Our target is a bacterial glutamyl-tRNA amidotransferase, or possibly one domain of it: MLVSDKLVQDMQNALRAGDKLRLGVIRLLRAQLKNATIQRGRELTEDEVLSVLSSAVKMRKEAIEKYRDGHRQDLVEKEQAELDIIRDYLPEPLSGEEVAHIIDKAVLELGATGLGDLGIVMKQIMPQVRGRVEGGVVNKLVREKLQDL

Our starting design is an 83-residue minibinder: SLSPLEKLMIEVYKVKGKGLNMSKSDAKQLAMVARKALSEEEFKKLEELGREGLKSPEKAADFMDALRKAEAKYEEQEEAAEQ

The two are predicted to dock like this:
Amino acid sequence: MLVSDKLVQDMQNALRAGDKLRLGVIRLLRAQLKNATIQRGRELTEDEVLSVLSSAVKMRKEAIEKYRDGHRQDLVEKEQAELDIIRDYLPEPLSGEEVAHIIDKAVLELGATGLGDLGIVMKQIMPQVRGRVEGGVVNKLVREKLQDL
Amino acid sequence: SLSPLEKLMIEVYKVKGKGLNMSKSDAKQLAMVARKALSEEEFKKLEELGREGLKSPEKAADFMDALRKAEAKYEEQEEAAEQ
């Protein structure tokens, strides 16, 4: 089932259940996907859909840190609840061990020798890691791997 | 060319040292949302909250909460317009 189809179904379920928090999150995600579709002028690929959702997760993680620093536990709890809802639409996270294995395999298959190969390694592993680990974390780990060769 | 509100968003969201920050693109998108959703008076209040948000973590949280509320208001307006 496509993520967009699941969002529509879950929106109807949230309406019937009176689940205002879930309904609000789903409305936000659908609006963000609609805006991205308009900007591209075509339907989004699955990778692009996952990128939009991953950005939504990133923003909430950053908000949680700031609300915690501001001693606003009420806002931390609300943001966390929204984050958990969005995460249900993303594929299961990769463990650090699984990410390392994917990177090692790509480096070997491409014959990568150093940081000059970062782009081609990233391009090869992106389909496997998008939505399952943060892109900044992946980039850092690939850089570290290439520097150790 | 960042607007005053976009600059405030970037500064308030900045994590001390190195970290994930609000991108220029995210700031522009959220500023556009706030401009469309809020009255001129509400928008001026949001800018004041942004300036206060630079002064303490508590004020930063207030600003960020106001931005989230503007986002929610925008979505309600867009949903109503689609009907």

The site is mostly helical and highly charged. The binder's fourth helix runs from the target's R72 and Y67, past its L75 and acidic E79 and E82, to its L28 and R27. The binder's V12 and K14 add backbone hydrogen bonds to target K66.

All the structures and outcomes here are computed predictions, plausible but never checked by measurement. We compare each candidate with the working design, meaning the best one so far.

## Candidate 1: R68Y

The predicted outcome for R68Y, compared with the starting design, is a large loss. Binder R68 forms salt bridges with target E79 and E82, despite lying near the target's positive R60. With tyrosine, the binder cannot be placed reliably, plausibly because a neutral ring cannot replace those charge pairs. We keep arginine.

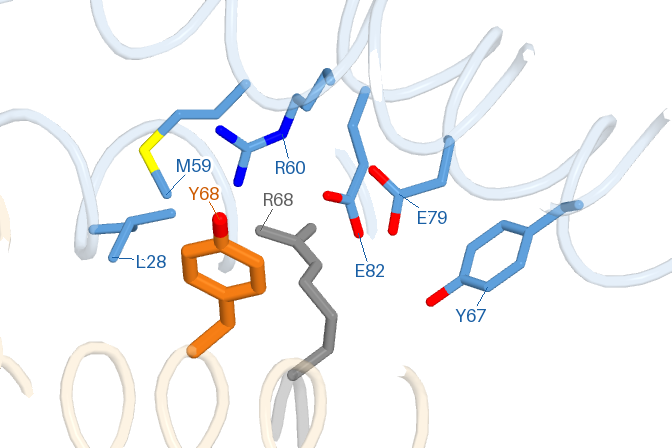
R68Y is shown with the old side chain in gray, the new one in orange, and target residues, including R60, E79 and E82, in blue. These views use one predicted model apiece and draw its polar contacts as dashes; some don't hold up in repeat predictions, and the text doesn't count them.

## Candidate 2: A61L/D65E

With A61L/D65E, predicted affinity falls far below that of the working design. Binder A61 rests against target Y67, and binder D65 against target L75. Both side chains grow, and no dependable binding arrangement emerges. Crowding is possible, but this pair alone cannot tell us which mutation is responsible. Neither is kept.

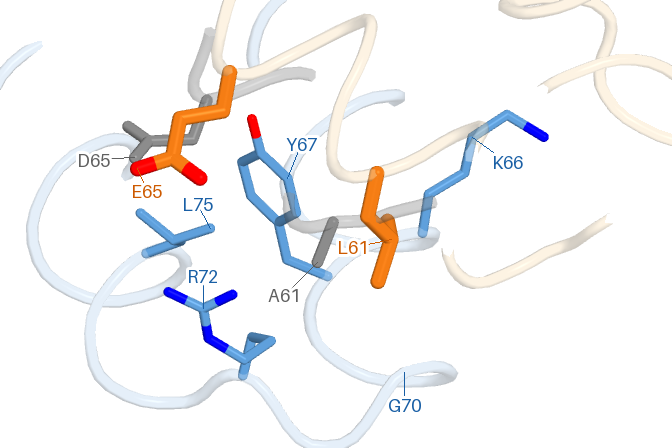
A61L/D65E appears among target Y67, R72 and L75.

## Candidate 3: D26E/E71R

D26E/E71R is a probable wash on this target. Binder D26 only grazes target S55 and M59, and E26 makes no lasting contact. Binder R71 leans on target L28 as the glutamate did, but lies near the target's like-charged R60. Meanwhile, binder R68 trades that same positive neighbour for target K78. The working design stands.

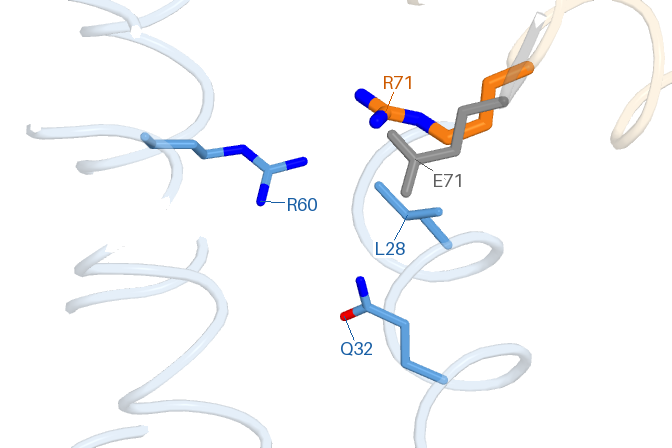
E71R is drawn with target L28, Q32 and R60.

## Candidate 4: A61L

In the modelled complex, the A61L variant binds far less favorably than the working design. Leucine alone, then, is enough to leave the binder without a convincing placement. The likely reason is that alanine fits closely against target Y67, with no room for a branched chain. Alanine stays.

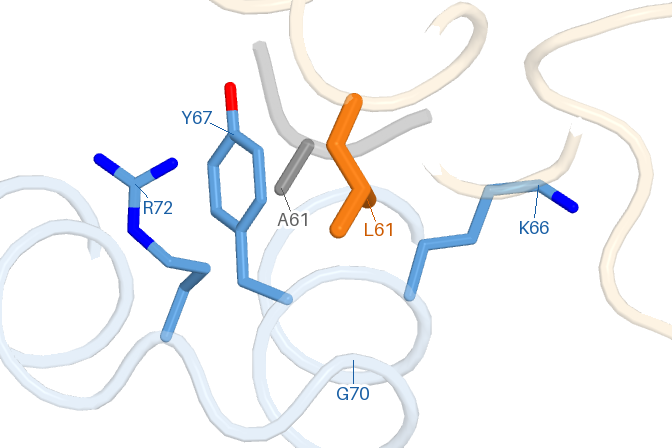
A61L sits beside target K66, Y67, G70 and R72.

## Candidate 5: A72E

A72E in the binder is expected to raise affinity for the target. Alanine has no consistent partner, whereas glutamate reaches target K78 and forms a salt bridge. It also approaches the target's negative E82, but the attraction seems to outweigh that cost. We carry A72E forward.

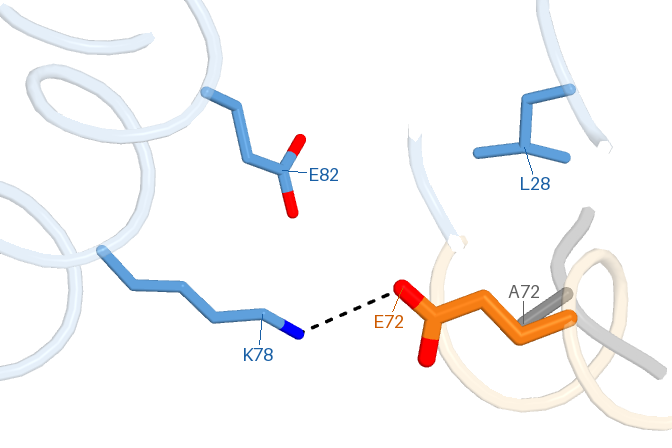
A72E is shown with target L28, K78 and E82.

## Candidate 6: A61M

For A61M, set against the new working design, the computed outcome is a large loss. Alanine's contact with target Y67 again gives way to a complex with no trustworthy geometry. Flexible methionine fares badly just as branched leucine does, which suggests that size is the problem. We keep A61.

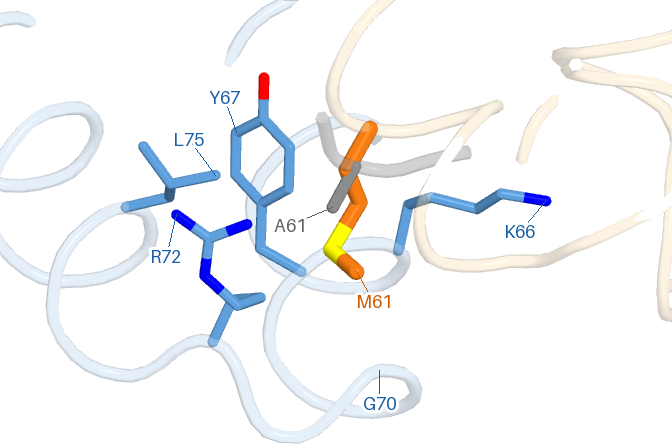
A61M appears with target Y67, G70 and L75.

## Candidate 7: N21R/E79A

With N21R/E79A, predicted affinity improves over the working design. Binder position 21, in a loop, makes no persistent target contact before or after. At binder position 79, alanine gives up a salt bridge with target R27 but still lies against that residue.

The contacts don't explain the gain, and we cannot credit either mutation separately. Both join A72E in the working design.

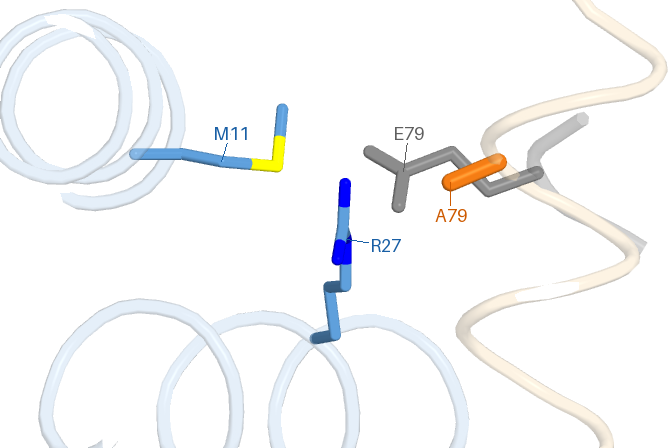
E79A is drawn beside target M11 and R27.

## Candidate 8: D26E

D26E on this target is a probable impairment. Binder D26 has no stable contact here, while glutamate touches target S55 and K58, with a hydrogen bond to the first and a salt bridge to the second. Elsewhere, binder R21, M32 and D65 gain contacts, and binder E71 leaves target L28.

So added contacts need not mean a better design, and they don't account for this loss. The earlier wash with D26E involved E71R and a different background, so context may matter. Aspartate stays.

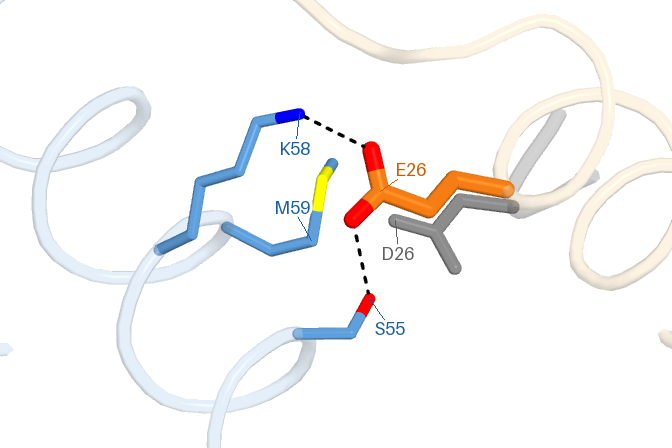
D26E is shown near target S55, K58 and M59, with the old binder laid onto the new pose.

## Candidate 9: M64F

Modelled with the target, the M64F variant binds much less favorably than the working design. Methionine nestles against target A63, K66 and Y67. Phenylalanine keeps the latter two and adds a backbone hydrogen bond with Y67, but loses A63, while binder K14 loses its backbone bond to target K66. The rigid ring may fit poorly enough to disturb that loop. We retain methionine.

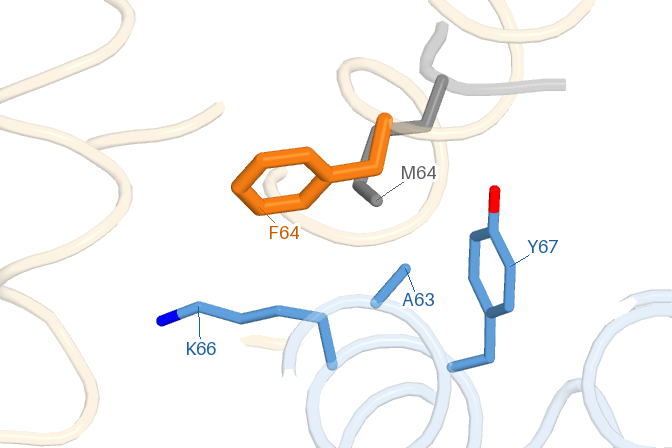
M64F appears against target A63, K66 and Y67.

## Candidate 10: D62E

D62E is expected to leave affinity about where it is. Binder D62 forms a salt bridge with target R72, and the longer glutamate finds no regular partner. That bridge apparently contributes little, as is common for charge pairs exposed to water. The working design is unchanged.

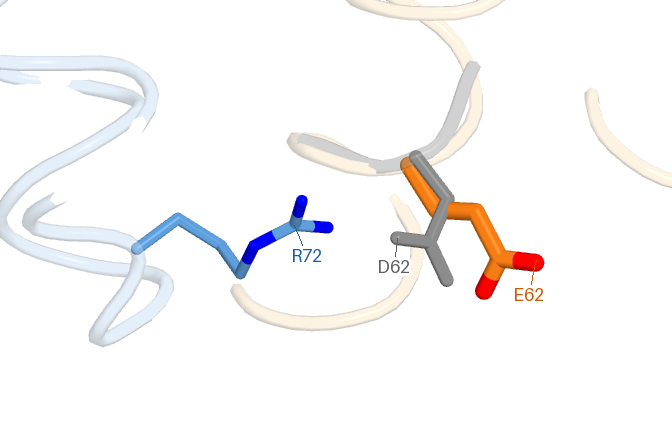
D62E is drawn with target R72.

## Candidate 11: E75A

The predicted outcome for E75A, relative to the working design, is a gain. In this background, binder E75 only brushes target R27, L28 and A31, while alanine settles against R27 and L28.

Along the same helix, binder D65 gains a backbone hydrogen bond with target Y67, binder R68 meets target R60, and binder E71 exchanges target L28 for a hydrogen bond to Q32. Perhaps the smaller side chain lets the whole helix seat better. We carry E75A forward.

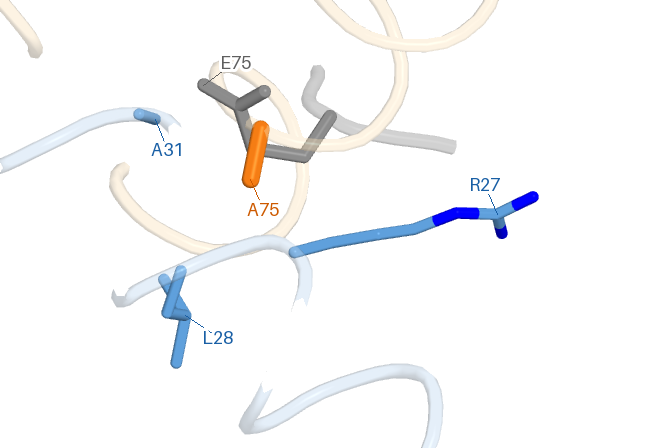
E75A is shown beside target R27, L28 and A31.

## Candidate 12: D65Q

With D65Q, predicted affinity is roughly retained from the working design. Glutamine still touches target L75, though the backbone bond with target Y67 disappears, as do the binder's new contacts with target R60 and Q32. This suggests that neither those contacts nor the negative charge is essential. Without a gain, we keep aspartate.

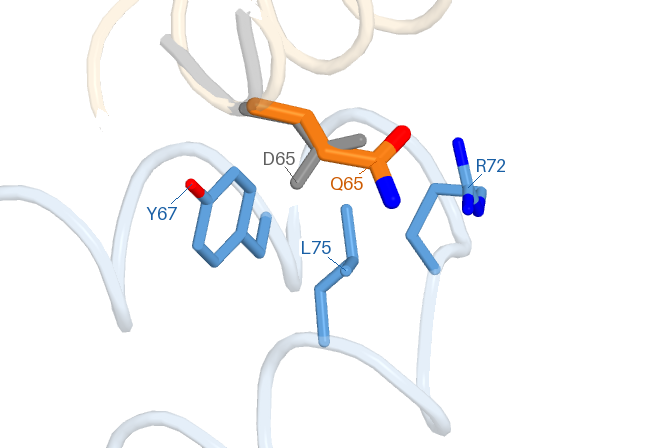
D65Q appears with target Y67, R72 and L75.

## Candidate 13: D65W

D65W probably impairs binding to the target. Tryptophan preserves aspartate's backbone bond with target Y67 and spreads across target Y67, L75 and K78, while binder Y13 picks up target E62. The contacts offer no clear cause, though such a bulky ring may be harder to accommodate than aspartate or glutamine. We leave it behind.

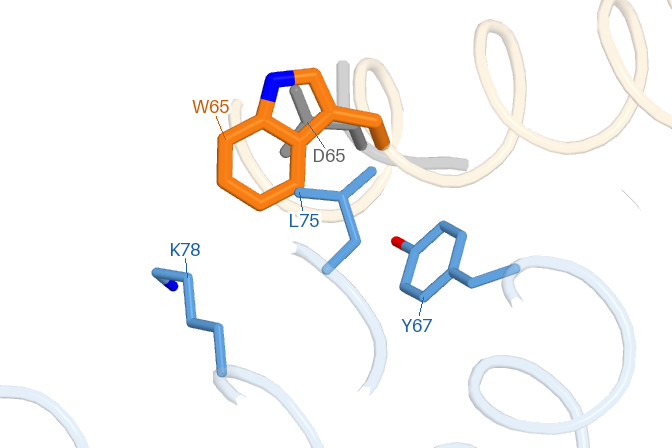
D65W is drawn among target Y67, L75 and K78.

## Candidate 14: Q29L

In the computed complex, the Q29L variant binds about as favorably as the working design. On the binder's second helix, glutamine only skims target N35 and Q39. Leucine makes firmer contact with N35, but binder M22 parts from target M59. These changes may cancel, or both may be minor. Glutamine stays.

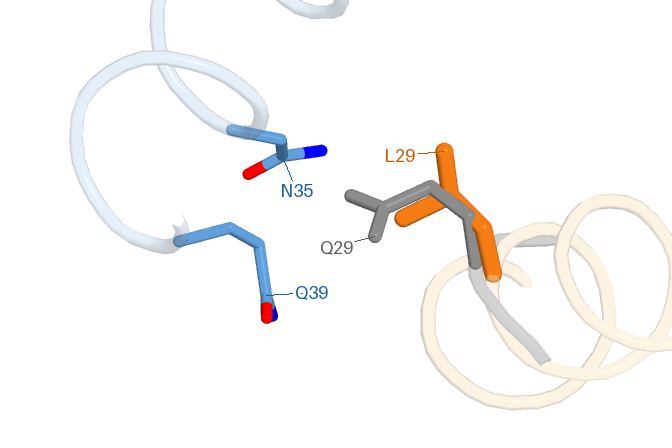
Q29L is shown next to target N35 and Q39.

## Candidate 15: E72R

E72R in the binder is expected to lower affinity. Glutamate touches target L28 and pairs with target K78. Arginine instead puts a positive charge near K78 and bridges to target E79 and E82, already the partners of binder R68. The binder also loses its K14 backbone bond to target K66, its packing against target R60 and its hydrogen bond to target Q32.

Complementing K78 seems more useful than sharing those acids, so we keep glutamate.

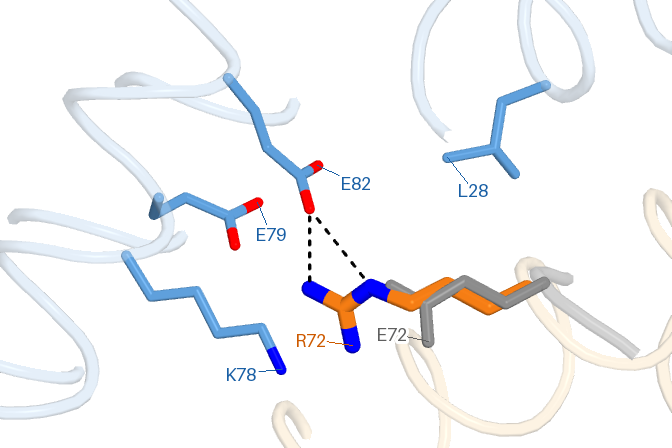
E72R appears with target L28, K78, E79 and E82.

## Candidate 16: R68K

The predicted outcome for R68K, against the working design, is a wash. Lysine preserves the salt bridges to target E79 and E82, and remains near target R60 without pressing against it. Taken with the tyrosine result, this suggests that positive charge is what counts here. The working design keeps arginine.

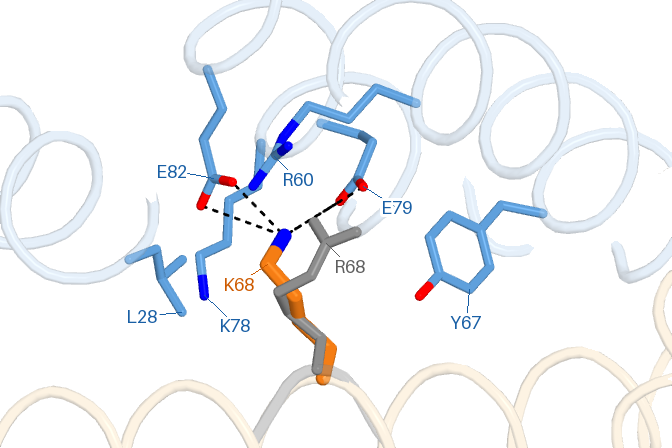
R68K is drawn with target R60, E79 and E82.

## The resulting design

The best design overall is candidate 11, which carries N21R/A72E/E75A/E79A: SLSPLEKLMIEVYKVKGKGLRMSKSDAKQLAMVARKALSEEEFKKLEELGREGLKSPEKAADFMDALRKAEEKYAEQEAAAEQ

It is predicted to bind far better than the start, and its interface is modelled with confidence.

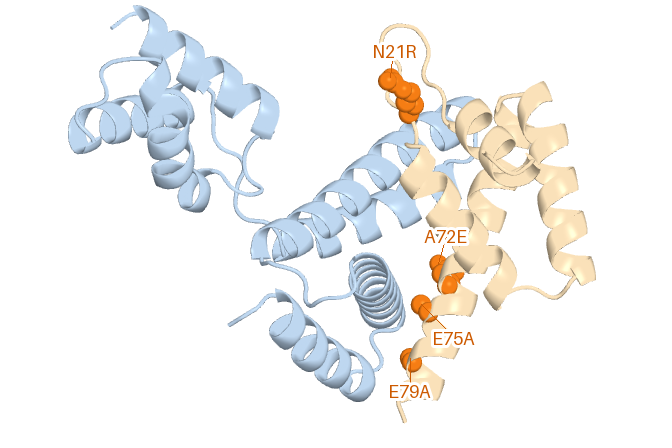
The whole final complex has the target in pale blue and the binder in pale orange, with the N21R/A72E/E75A/E79A side chains as orange spheres.

So what does this target want? The predictions favor an interface carried by the binder's fourth helix, with a small alanine at 61 and a flexible methionine at 64 against target Y67, alongside backbone bonds from binder V12 and K14 to target K66. They favor arginine or lysine at binder position 68, facing target E79 and E82, and glutamate at binder position 72, facing target K78. Near target R27 and L28, they prefer alanine to glutamate at binder position 75. Alanine at 79 is supported only together with N21R.

The binder appears more forgiving at 29, 62 and 65, where leucine, glutamate and glutamine, respectively, change little. The predictions steer us away from larger side chains at 61, aromatic rings at 64, 65 and 68, a positive charge at 72, and D26E on its own, even where such mutations add contacts.